Scientist: The target is the Asp23/Gls24 family envelope stress response protein from Corynebacterium, possibly a single domain of it: MPATSTPRAAPPLDPVPARRAMALARALLGVDGIAALHPGLFGEVALLYPRGRVPGLRVTPGPAPRLEVHVVVDFSAYRRPLSGLAATVRDVVRESGVDLPVDVVFADGTESPVTRRPPR

The starting antibody Fv, with heavy (HC) and light (LC) chains each numbered sequentially, is: VH: QVHLVQSGSELKKPGASVKVSCKASGYTFTGNSIKWVRQAPGQGLEWMGWIYLDDGETAYAQGFTGRFVFSLDTSVDTAFLEISSLKTEDTGIYYCATTVYEKISDDNIYIPSGAVWGRGTLVTVSS VL: QSVLTQPPSASGTPGQSVNISCSGSSSNIGENLVYWYQQLPGTAPKLLIYRNFRRSSGVPDRFSGSKSDTSASLAISGLRSEDEADYYCATTDLDTGETLFGGGTKLTVL

In silico complex, binder last:
């Protein structure tokens, strides 16, 4: 279940609909230096929908929602400052049609390619 | 520094209820959550689920969707686990845990740097 | 039921090396990261290894983690008496979103 927005104004029904979240996840997995989306230590980081989940993404509650993007960095493929990768993540989010400010979490790193899994 | 302080041991009879607390302090990332883990005597760790500190959203592991309820009191930064209709097999140590995040940039860039566990609350259910 | 399989016990003498295995499936270990916890007698679990092979702060380099296919391993070299503890692997199943723990391995240092 995605996070609910506040009741003060008629909020958008779904600021990140399932189709958009899945497209965003696929786009993120195509970025040089991103090995995977990260579901949190206990699987708690996901957008939840009636027919599935998109690990690695979370919309925060309140009147000023933010998108959390949790990713695994492939250090064998990425040798530049993480701030540059974060900027790329923010660009991908915007290009996917998600108009939310972004918190980037580099949740893990790997020295070799990891099997990338698209959301279900 | 993140700290989790859990309430003291509980001795209960079958059919009673218990409420275990987990007071959190020192957070640096508002999107954090409290995870609950059970350990029966002489047994391994068993994940029970989690609750987010910012909105109270919960998830429960299969097998914990009935008598177990997570809740929050944000006025005192405390998460709770309530177990109703206690059974003798509910005897065990109940841990709360959280991920430690480190902000590495003013641009809202974070890394997880570890995990913190409470010391556990022993709940004993016996007739 | 989906569980991670660990040997129930392991042993060694001081100075030796031991490996503790953790077997899972493609939907958990095969596609996600593995964590290792140490639980000393009478204490809460402590995160030793996160993200397959990275040591938590303060963990000696004689502890190391690895992962291959659907299995993971915790290696402890130069065993010491203070390493006597229960060790658990953990991961998240990406199909269910649930956390899985291994059954635990009791390490005895003789």

Colleague: All structures and binding effects here are predicted by computation rather than measured.

Scientist: What does HC E57→M do in CDR-H2?

Colleague: It is predicted to boost binding and becomes the template. Both side chains only graze target L48, while HC Y101 gains packing against target H70. A neutral residue may suit this edge better, though the contacts say little about why.

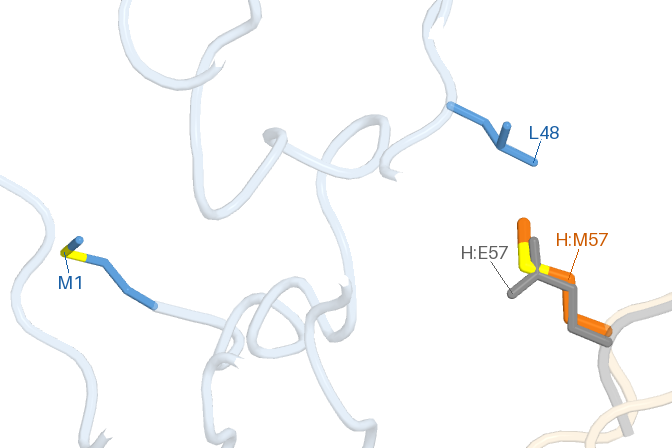
HC E57→M with target M1 and L48, showing the old side chain in gray, the new in orange and target residues in blue. The close-ups each come from a single predicted structure, whose polar contacts are dashed; some don't hold up in repeat predictions, and the text doesn't count them.

Scientist: And HC M57→K?

Colleague: Predicted binding is much weaker. Lysine loses even the light touch on target L48, and new polar contacts from LC R51 and T92 do not compensate. Methionine beats both charged residues, which suggests charge is unwelcome here.

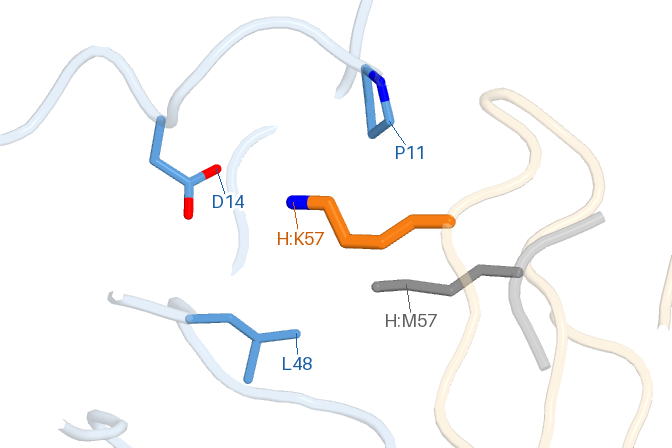
HC M57→K with target P11, D14 and L48.

Scientist: What about LC Y35→S + L94→V in CDR-L1 and CDR-L3?

Colleague: The pair is predicted to be very damaging, with no reliable placement on the target. The tyrosine hydrogen-bonds to target H38 and D108 and lies against L41, while the leucine meets target P39 and P55. Shorter side chains may fall short, but either mutation could be responsible.

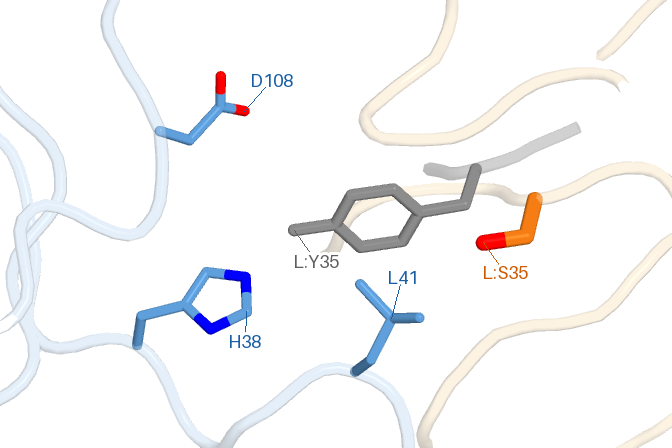
LC Y35→S with target H38, L41 and D108.

Scientist: How does HC Y110→I fare in CDR-H3?

Colleague: It is a far poorer predicted binder, and its docking is uncertain. The tyrosine rests on target D103 and V105 while its backbone pairs with V104 and F106. Isoleucine could keep those backbone bonds, so the flat ring probably matters for seating against this strand.

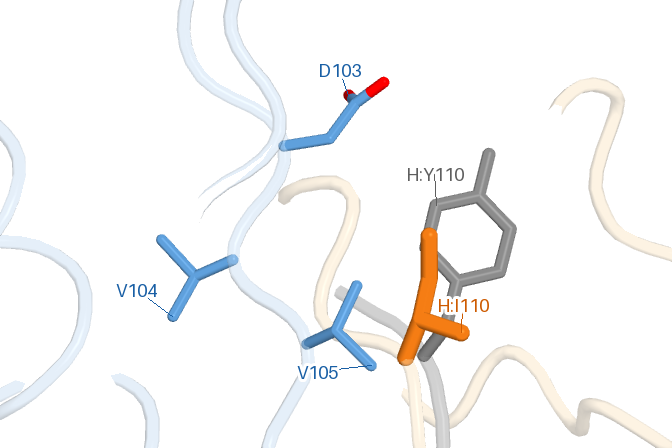
HC Y110→I with target D103, V104 and V105.

Scientist: What happens with LC N32→D + G97→N?

Colleague: Predicted binding drops sharply, leaving no dependable complex. In the template, N32 of CDR-L1 contacts target P39, and G97 of CDR-L3 skims target F42, G43 and R53. The added charge or the loss of glycine's flexibility might be the cause.

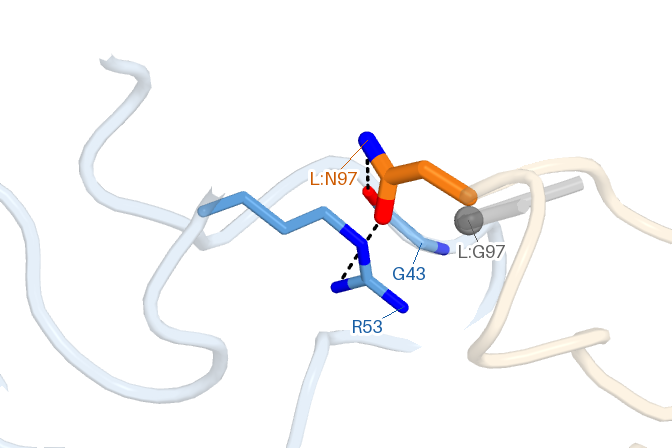
LC G97→N with target G43 and R53.

Scientist: And LC Y50→V + G97→K?

Colleague: This mutant is far inferior by the score, with an unresolved binding position. Framework Y50 only brushes target D108, and lysine could put a positive charge near target R53. Both mutants replacing G97 suffer, hinting that the loop needs glycine, though neither isolates it.

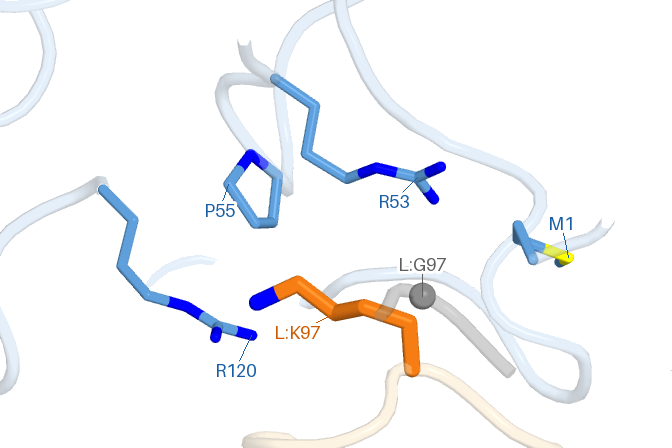
LC G97→K with target M1, R53, P55 and R120.

Scientist: What does HC W50→Y do in CDR-H2?

Colleague: It is predicted to diminish binding greatly, and no trustworthy arrangement emerges. Tryptophan lies against target E44, and tyrosine's smaller ring may not fill the same space.

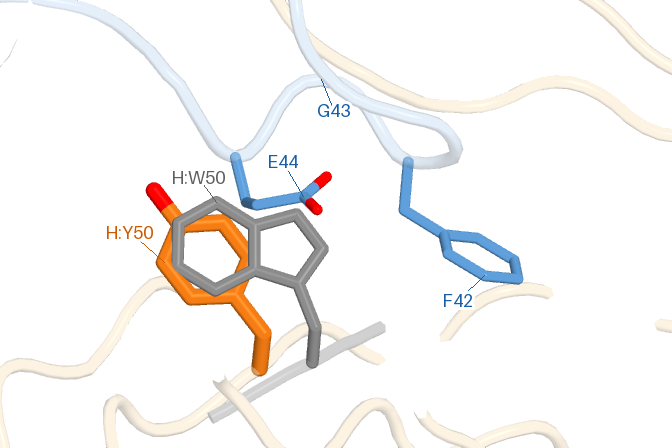
HC W50→Y with target F42, G43 and E44.

Scientist: What about LC T92→V + D95→S in CDR-L3?

Colleague: Together they are predicted to be advantageous, and both enter the template. Threonine packs against target P39 alone, whereas valine also covers F42 and G43, plausibly because a methyl suits this nonpolar patch better than a hydroxyl. Serine gives up aspartate's salt bridge to target R120 and just grazes R53. Elsewhere, LC F53 gains target F106 and HC Y101 loses target H70. Neither mutation can take the credit alone.

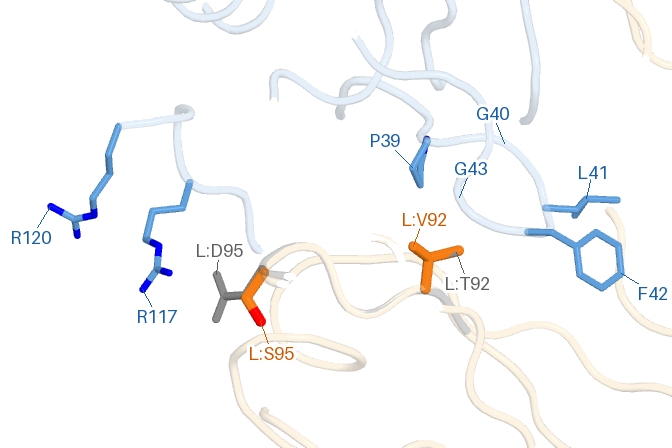
LC T92→V + D95→S with target P39 through G43, R117 and R120.

Scientist: How does HC D55→E fare in CDR-H2?

Colleague: Predicted binding is far weaker, without a convincing bound structure. Aspartate forms a salt bridge with target R58 and fits against R8 and P61. Glutamate keeps the charge, so its extra length is the likely problem.

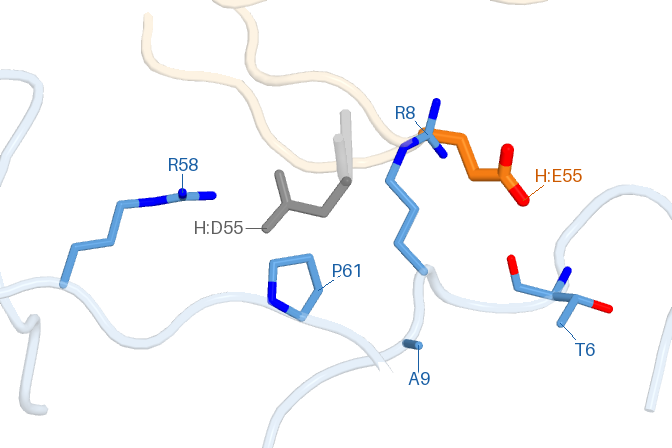
HC D55→E laid onto the template's pose, with target T6, R8, A9, R58 and P61.

Scientist: And LC F53→A in CDR-L2?

Colleague: It is a poorer predicted binder. Phenylalanine nestles among target V73, F75, L82 and F106, while alanine holds no lasting contact. LC Y35 also loses target D108, although HC F29 gains target V105. The lost hydrophobic packing probably explains the decline.

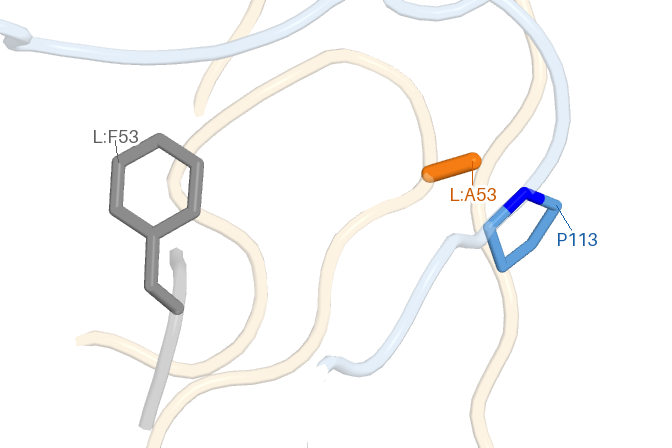
LC F53→A with target P113, the template laid onto the new pose.

Scientist: What happens with HC S33→G + Y101→P?

Colleague: They are predicted to be severely damaging, and the complex becomes uncertain. S33 in CDR-H1 hardly reaches target E44, while Y101 in CDR-H3 leans on target V105. Glycine loosens a backbone and proline constrains it, so either could distort its loop.

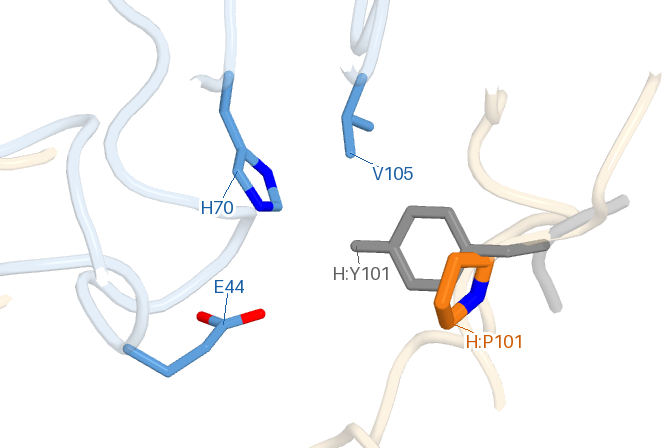
HC Y101→P with target E44, H70 and V105.

Scientist: What about LC R51→K + T99→S?

Colleague: The mutant is markedly inferior by the score. In CDR-L2, arginine's backbone bonds to target G109, but lysine only skims D108 and G109. In CDR-L3, serine still meets target F42 but loses threonine's hydrogen bond to its backbone. HC W50 gains target G43, while HC D55 loses its bridge to target R58. The lost polar contacts may together account for the drop.

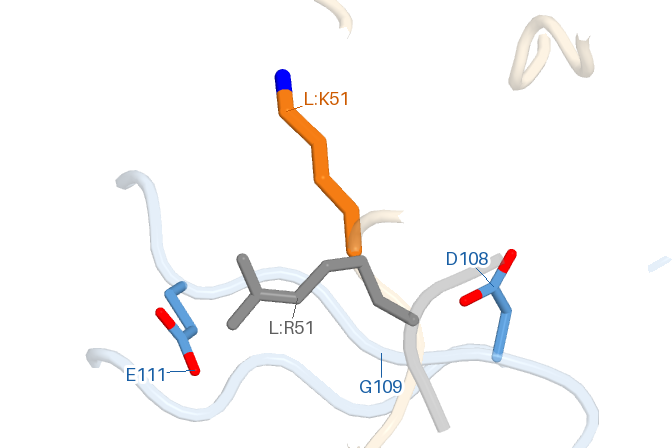
LC R51→K with target D108, G109 and E111.

Scientist: And LC F53→Y + L94→D?

Colleague: Predicted binding weakens greatly. Neither new residue keeps a stable contact, giving up the hydrophobic cluster around target F106 and the packing on target P39 and P55. HC I109, LC N32 and LC Y35 lose contacts too. Added polarity probably fits these nonpolar surfaces badly, though the effects cannot be separated.

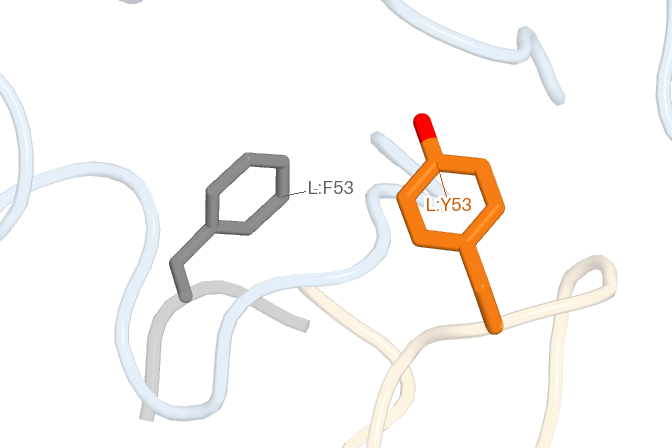
LC F53→Y, with the template laid onto the new pose and no target residue near enough to draw.

Scientist: What does HC D55→W do?

Colleague: It makes a much poorer predicted binder that cannot be placed reliably. Tryptophan cannot form the salt bridge to target R58 and adds bulk near P61. Together with the glutamate result, this suggests the site needs a short side chain, probably an acidic one.

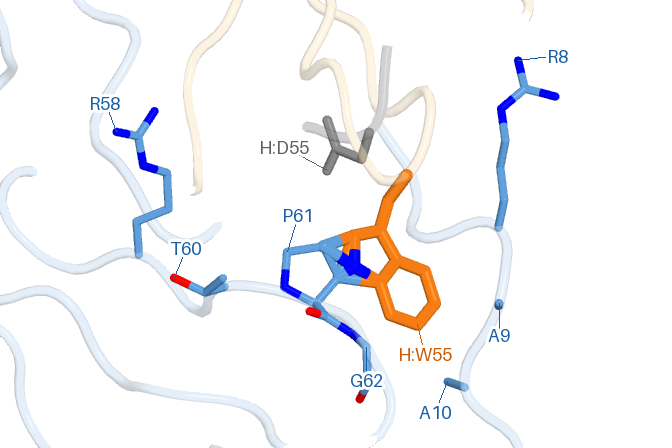
HC D55→W with target R8, A9, A10, R58, T60, P61 and G62.

Scientist: How does HC P112→E fare in CDR-H3?

Colleague: Predicted binding is stronger, so this becomes the template. Proline rests on target A107. Glutamate instead packs against and hydrogen-bonds to target H38, and its backbone bonds to F106. Proline has no amide hydrogen, so replacing it plausibly extends the strand pairing.

The pose also shifts. HC F29 gains target V105 and HC I104 gains target L82, while LC L33 loses packing, LC Y35 loses its bond to target H38, and HC D54 nears the like-charged target E68.

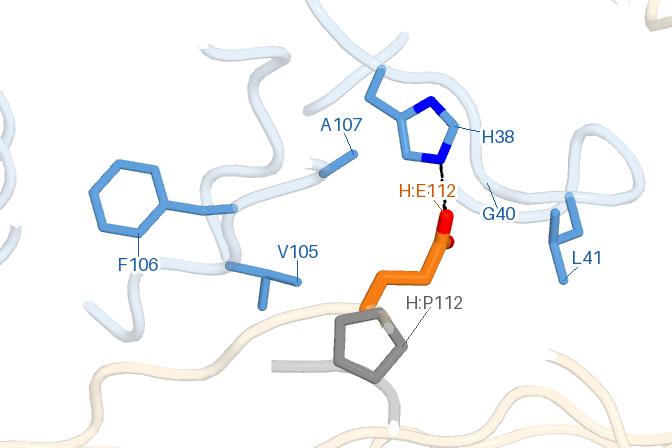
HC P112→E with target H38, G40, L41, V105, F106 and A107.

Scientist: And HC D107→T in the same loop?

Colleague: It is predicted to be tolerated, with about equal binding, and the template stays. The salt bridge to target R90 goes but the backbone hydrogen bond remains, suggesting the charge adds little.

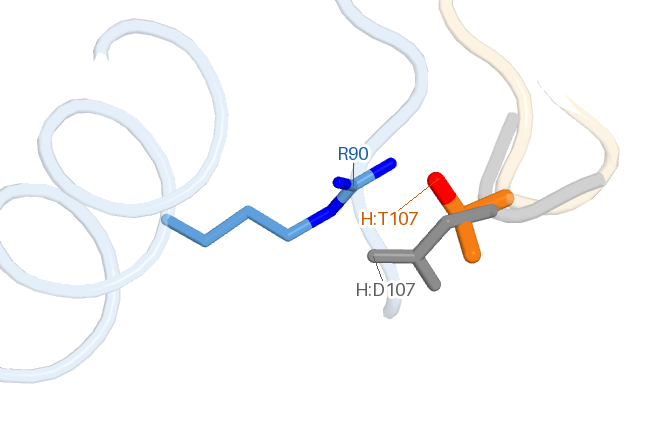
HC D107→T with target R90.

Scientist: What about HC Y101→I?

Colleague: Predicted binding is essentially unchanged, so tyrosine is kept. Isoleucine only grazes target H70 and V105, where tyrosine packs. HC I111 gains target F75, while HC I104 and E112 lose some packing. The ring seems dispensable, so its loss alone probably does not explain the earlier proline-containing mutant.

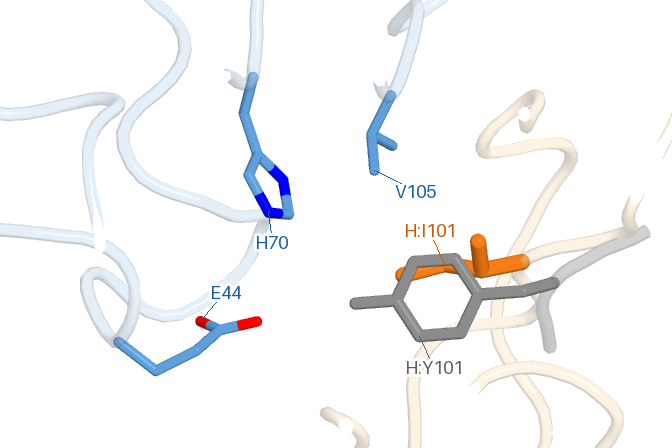
HC Y101→I with target E44, H70 and V105.

Scientist: Which design is best overall?

Colleague: The one with HC E57→M + P112→E and LC T92→V + D95→S. It is a far better predicted binder than the start, with a confidently modelled interface: VH: QVHLVQSGSELKKPGASVKVSCKASGYTFTGNSIKWVRQAPGQGLEWMGWIYLDDGMTAYAQGFTGRFVFSLDTSVDTAFLEISSLKTEDTGIYYCATTVYEKISDDNIYIESGAVWGRGTLVTVSS VL: QSVLTQPPSASGTPGQSVNISCSGSSSNIGENLVYWYQQLPGTAPKLLIYRNFRRSSGVPDRFSGSKSDTSASLAISGLRSEDEADYYCATVDLSTGETLFGGGTKLTVL

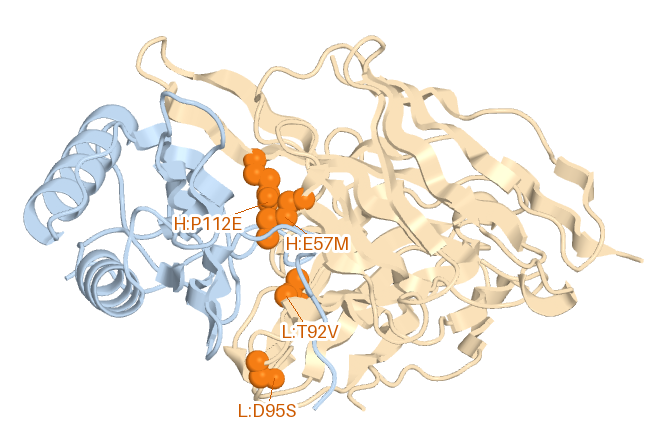
The final complex, with the target pale blue, the binder pale orange and side chains that differ from the start as orange spheres.

Scientist: What does this target want from a binder?

Colleague: The predictions favor a CDR-H3 that pairs with the target's D103–F106 strand, with an aromatic ring at HC 110 and a glutamate at HC 112 reaching target H38. Around the target's P39–E44 loop, they favor tryptophan at HC 50 and, on evidence from paired mutations, nonpolar residues at LC 92 and 94. Target R58 suits a short acid at HC 55. HC 57 does best with neutral methionine, and LC 53 with phenylalanine, though its partners change to target E111–P113 in the final pose. HC 101 and 107 allow some latitude.

The predictions argue against charge at HC 57, longer side chains at HC 55, and trimming the rings at HC 50, HC 110 or LC 53. More tentatively, they discourage replacing LC Y35, R51, G97 or T99, which change only in pairs.